Fitting a helical minibinder to a Rhodoblastus CYTH domain

A glycine lay in a loop of the target, a CYTH domain-containing protein from Rhodoblastus, and with no side chain it left the backbone there open to approach. An 82-residue minibinder placed two helices across this surface. All structures and effects described here came from computation, and none was measured at the bench.

Target: MNVEIERKFLLRTNDWRAEVVDVERYRDGLIAETGCGKVRVRLADSFASLTVKSPATGLARHEFEYPISRSDAELMLTTMCGDMVAQKLRHRVIHEGFEWTVDVYEKRLAGIALAEIELDHEDQHIPLPPWVGAEVTGDARFHKRNMMRLSLASAAPLTVEDLLGLAFLAHA

Starting binder: SKLKRRLAYLQRHLKRLQEYAEGFAKSRKIVEKVLAKDPDNEDALILQLAIGGYQESNREQMDETRRGIKETKKLIKEEEAQ

The two are predicted to dock like this:
Amino acid sequence: MNVEIERKFLLRTNDWRAEVVDVERYRDGLIAETGCGKVRVRLADSFASLTVKSPATGLARHEFEYPISRSDAELMLTTMCGDMVAQKLRHRVIHEGFEWTVDVYEKRLAGIALAEIELDHEDQHIPLPPWVGAEVTGDARFHKRNMMRLSLASAAPLTVEDLLGLAFLAHA
Amino acid sequence: SKLKRRLAYLQRHLKRLQEYAEGFAKSRKIVEKVLAKDPDNEDALILQLAIGGYQESNREQMDETRRGIKETKKLIKEEEAQ
């Protein structure tokens, strides 16, 4: 059984755009979240899905994904998610044979972009592209839920520097 | 082995999360000092709420990682006993 291991990074430059092989717009809405799991709807250019997901326990995580119609996903997004709808362009980027995802957020979270790569195993060495910045793996400031909560409380659009400013106060 | 590599990864991940936790705790103390002198400071109130969310998410991740470490150590002991 392979453990999915993901590393997340800020972007240093836009040079990754030259290596994009696919782009797809996602609208992700959170319908429900409890201590026992969450329900999410996703409407993408090529598909729509409903996902039910248990919390990660370190032993097991259960994920159930169901294709749904685009019309159902649209209705769920507009009527069942409230303000908890994030929109992004997901770019698939190939660099030196490794597949990266670069998500560029839109609407409420416009100005935020994050790079992610999924590893095959725990000690895999990945040559970092020159366009990759600081690693933010596990940093709660860049979790979608926390970014949305801060954006809803803020009068101005958030930037990566705004999110980092909270962390710089911690390191000062 | 695969299990020992997994253990090392989880231990490094926990250390990273603990470093974030220390940072969030420091930020919280700074914001609390601002609010003690200026309880109606709107920026500080927004930051306090945000840091609370970061601390909650960070605690959840640490708990998950600790459980993973415990289970992985158990599996390593079982493998070595064979």

That glycine was G138. In the starting model, the binder's first helix ran from target E122 past it to L169, while the second lay along A56, H143, N146 and L166. Each step made one or more swaps in the current lead, the best design up to that point.

The first step, R16H, S27Q, E60Y and R67E, was predicted to weaken binding severely. No reliable docked model emerged. On the first helix, R16 had formed a salt bridge with target E135 and S27 a hydrogen bond to the A170 backbone; on the second, E60 had paired with target R145. Losing both salt bridges was a plausible cause, though no swap was tested alone.

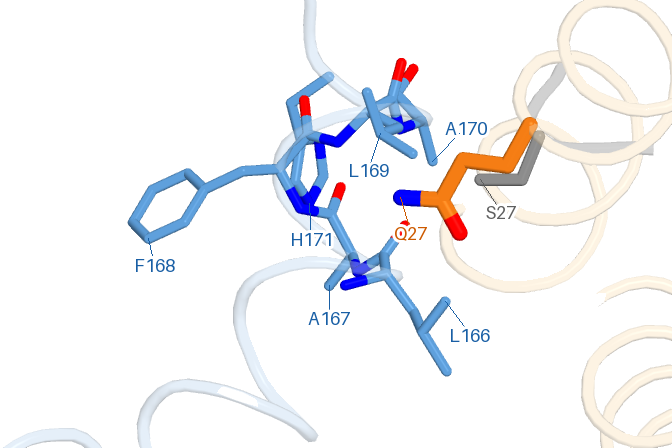
S27Q overlaid on the starting pose near target F168 to H171, with the old side chain gray, the new one orange and target residues blue. In every panel, a dashed line is a polar contact in that particular model; the description keeps to bonds found in a majority of the models.

L17F, Y20R, E60S and E64D together were expected to reduce affinity sharply. The binder's placement became uncertain. L17 and Y20, on the first helix, had both rested against target G138, and Y20 had hydrogen-bonded to the T137 backbone. A flexible arginine probably made a poor substitute for that flat ring, and serine gave up E60's charge pairing.

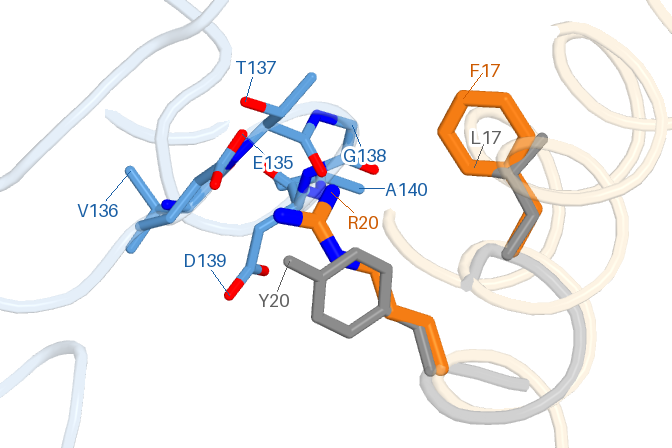
Y20R and L17F overlaid on the starting pose beside target E135 to A140.

L49T, alone, was predicted to bind far worse. It too had no dependable pose, yet L49, on the second helix, had only grazed target R149, so the contacts did not explain the loss. A small, polar, beta-branched residue may have unsettled the binder's own helix.

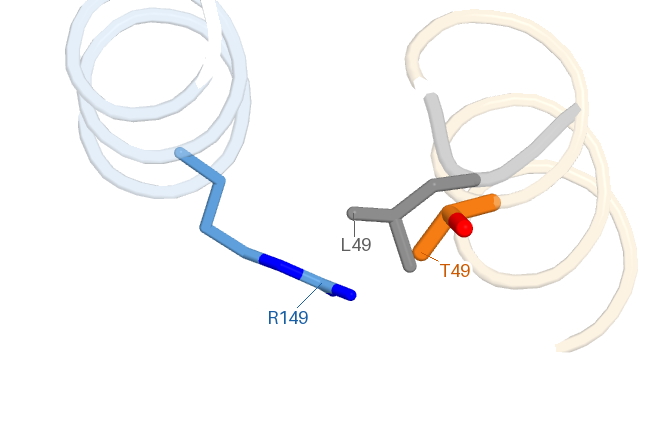
L49T overlaid on the starting pose near target R149.

Next came R6N, Y54D, E64I and E71V, predicted to destabilize the complex greatly. The model could not settle on an arrangement. Binder R6 had lain against target E122, and Y54, midway along the second helix, had covered A140, R141, N146 and L166. Putting a short acid on that partly hydrophobic patch seemed the likeliest of several possible problems.

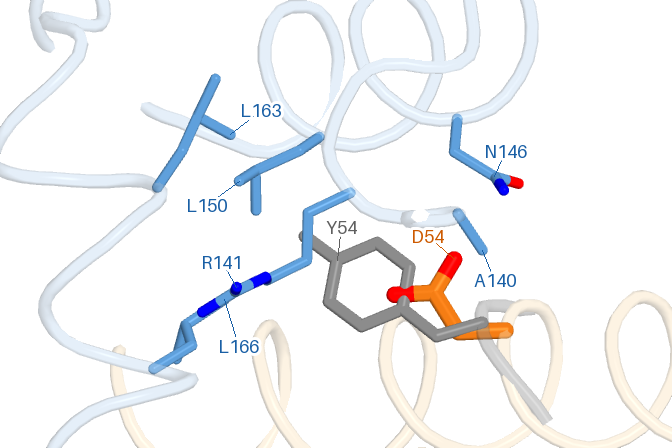
Y54D overlaid on the starting pose among target A140, R141, N146 and L166.

With R16A, F24R, I46L and E64D, affinity was expected to fall steeply. Again no trustworthy pose was found. Alanine could not keep the bridge to target E135, and F24, on the first helix, had leaned on A140 and R141, where an arginine would have faced a like charge. Either could have contributed.

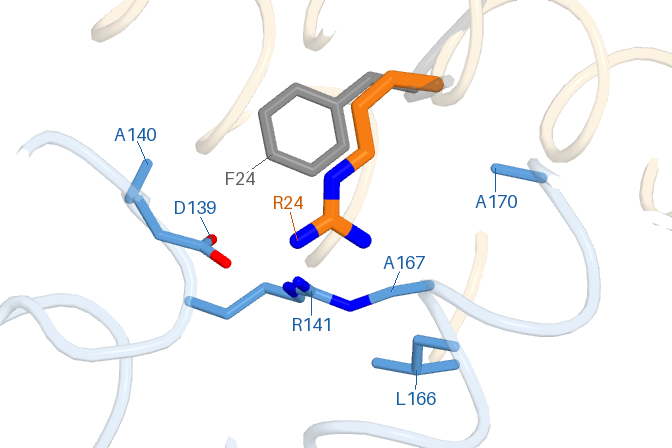
F24R overlaid on the starting pose near target A140 and R141.

E64N with T72L was predicted to strengthen binding. Both lay late in the second helix. E64 had rested on target A56, whereas the shorter, neutral asparagine brushed the loop from P55 to G58. T72 had made no lasting contact, but leucine reached target L59. That hydrophobic pairing may have outweighed a lost contact between binder R5 and target D123, though the swaps were not separated. This became the current lead.

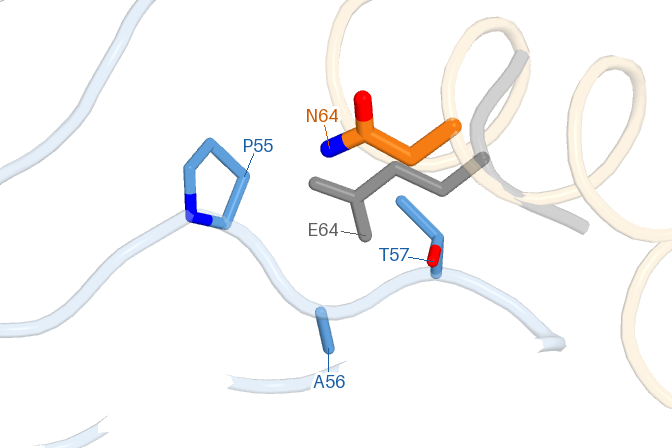
E64N beside target P55, A56 and T57.

The pair L10I and E71N was predicted to bind worse than that lead. On the first helix, branched isoleucine only skimmed target G58, where leucine had sat firmly, and on the second, N71 lost E71's contact with L59. Binder Y9 picked up L59, but the bridge from E60 to target R145 disappeared, suggesting a wider shift.

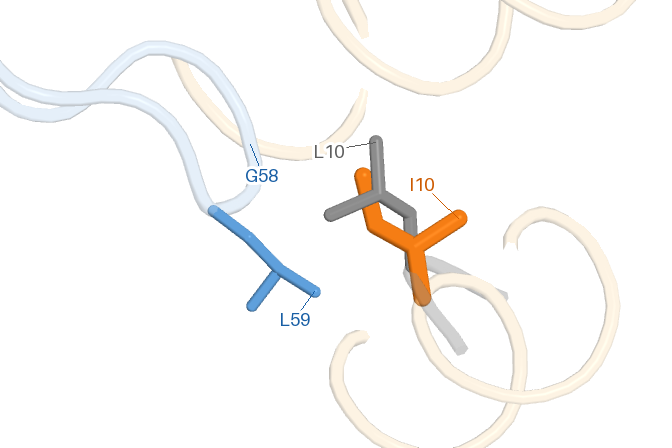
L10I beside target G58 and L59.

A large drop in affinity was expected from Y20N, L47F, N64R and E71L. No convincing complex formed in the model. Asparagine was probably too short to span target T137 to D139 as Y20 had, although the other swaps also disturbed contacts with L169, L59 and the loop around A56.

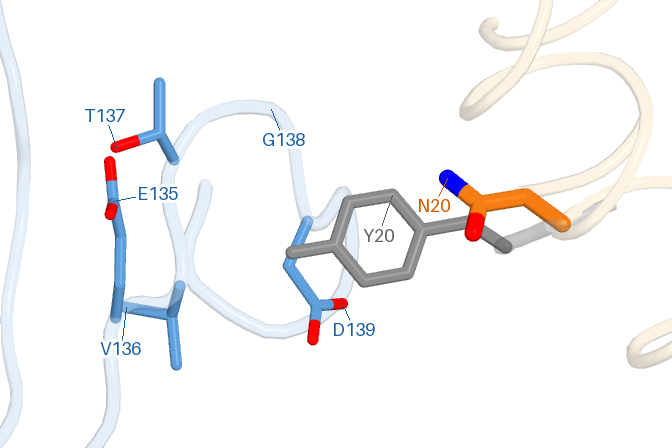
Y20N overlaid on the earlier pose along target E135 to D139.

Y20N, I30L, N41Q and Q61H were predicted to weaken binding greatly. N20 made no persistent contact with the target. On the second helix, Q61 had hydrogen-bonded to the G138 backbone and touched H143, whereas histidine lay against A56. L30 reached target A170, and Q41, in the binder's loop, stayed clear. The loss of both backbone hydrogen bonds offered a likely explanation.

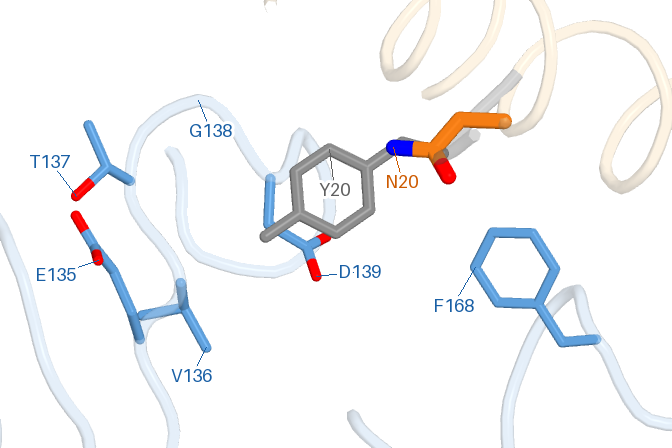
Y20N beside target E135 to D139.

Combining Y20H with G53R was expected to reduce affinity drastically. The pose could not be assigned with confidence. Histidine kept a ring but lacked tyrosine's reach toward the T137 backbone. G53, on the second helix, had sat just within range of target N146 and R149, so arginine may have added charge repulsion.

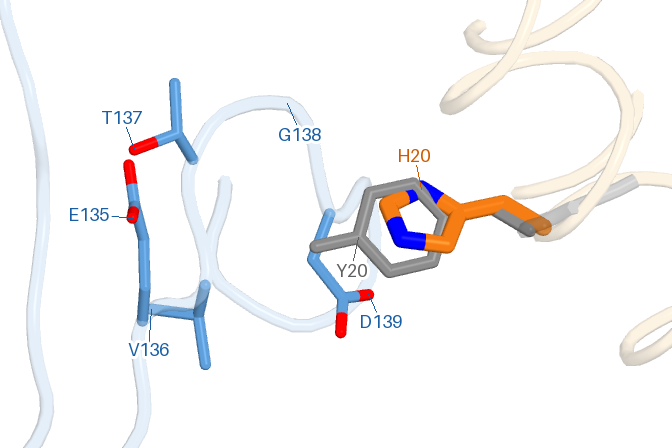
Y20H overlaid on the earlier pose along target E135 to D139.

Four swaps on the second helix, L47R, Y54F, S57D and E71Q, were predicted to stabilize the complex. S57 had hydrogen-bonded to target R145 and N146; aspartate kept the N146 bond, added H143 and formed a salt bridge with R145, a good match for this basic patch. F54 held the tyrosine's contacts and added L166, suggesting the hydroxyl was dispensable. R47 lay on L166 where leucine had met L169, which binder Y20 and F24 now reached, while Q71 let go of L59. The credit could not be divided, and all four passed into the current lead.

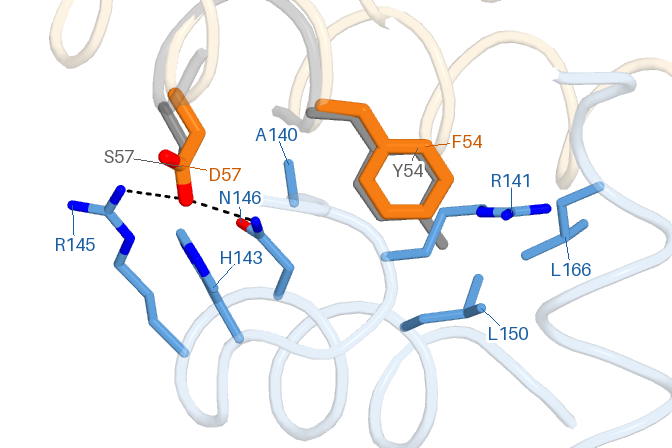
Y54F and S57D among target A140, H143, R145, N146 and L166.

G53L by itself was expected to enhance affinity. Glycine had scarcely reached target N146, but leucine settled against R149 and L150. It probably filled a gap over L150 and the aliphatic stem of R149, and leucine also favors a helix more than glycine does. Binder A50 gained target L166, and R6 and L10 gained L59. The swap was carried forward.

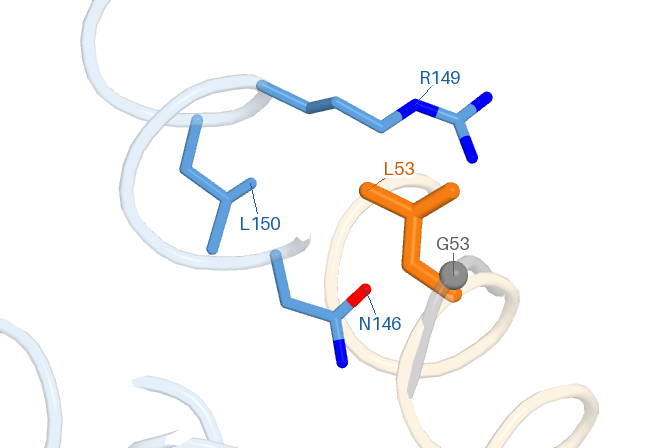
G53L beside target N146, R149 and L150.

The single swap Y20V was predicted to destabilize the complex severely. Valine lost the T137 backbone hydrogen bond and the contacts with G138 and D139, keeping only a faint touch on L169. Farther along the helix, R6 and Y9 slipped from target E122 and I5. This isolated the tyrosine's importance, though it did not separate ring from hydroxyl.

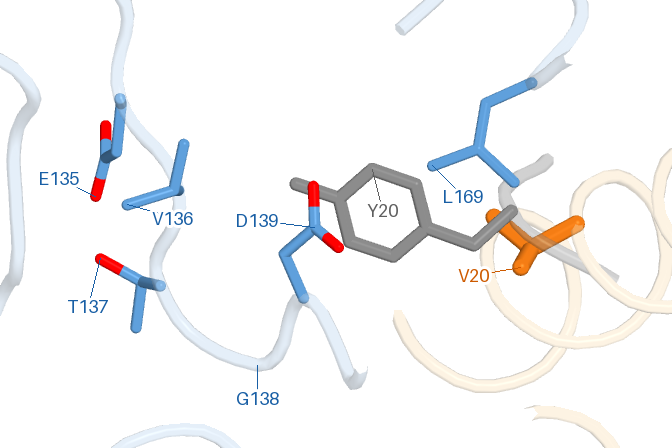
Y20V beside target T137, G138, D139 and L169.

R6H with L49Y was predicted to leave binding about the same. Histidine traded R6's salt bridge with target E122 for a hydrogen bond, while Y49 reached L150 and A153, which leucine had not held. Contacts with target L59 moved from the first helix to the second. Gains and losses may have cancelled, and the current lead stayed.

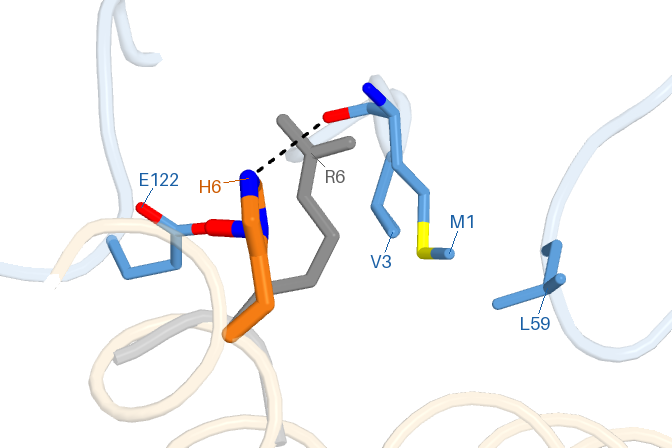
R6H near target V3, L59 and E122.

L10T, I51Y, F54I and G68Y gave a design predicted to bind much worse. T10 lost target G58 and L59, and I54 kept only A140 and R141 from the ring's broad footprint. Y51 hydrogen-bonded to the L166 backbone and Y68 met T57, but these apparently did not compensate, since the R16 salt bridge and Y20 hydrogen bond also broke.

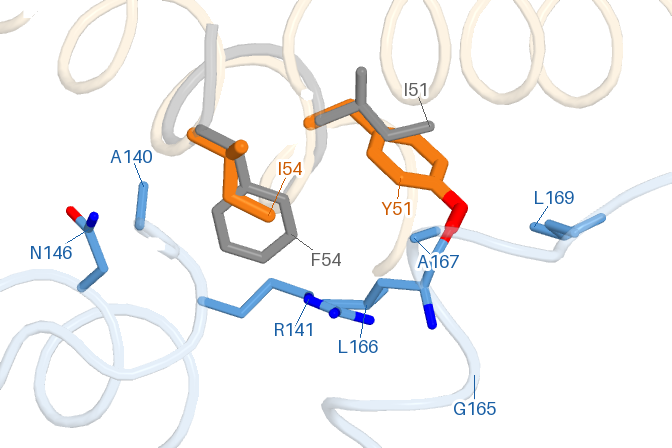
F54I and I51Y near target A140, R141, N146 and L166.

The best design overall was therefore the one reached with G53L, also carrying L47R, Y54F, S57D, N64 from E64N, E71Q and T72L. It was predicted to bind far better than the start, with a confidently modelled interface.

Final binder: SKLKRRLAYLQRHLKRLQEYAEGFAKSRKIVEKVLAKDPDNEDALIRQLAIGLFQEDNREQMDNTRRGIKQLKKLIKEEEAQ

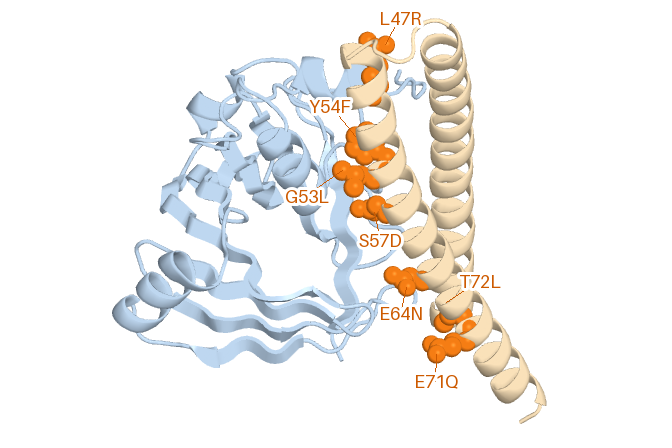
The whole final complex, with the target pale blue, the binder pale orange and side chains that differ from the start as orange spheres.

For this target, the predictions favored a tyrosine at binder position 20, lying over G138 and bonding to the T137 backbone, and a leucine at 53 against R149 and L150. Single swaps supported both. With less certainty, they favored aromatic rings at 24 and 54 over A140 and R141, aspartate at 57 by H143 and N146, glutamine at 61 for the G138 backbone, and arginine at 16 for E135. Leucine at 10 and asparagine at 64 suited the loop from A56 to L59. The predictions argued against replacing Y20 and against threonine at 49 and, on the weaker evidence of combined swaps, against shrinking the ring at 54 or placing arginine at 24 or 53, next to the target's own arginines.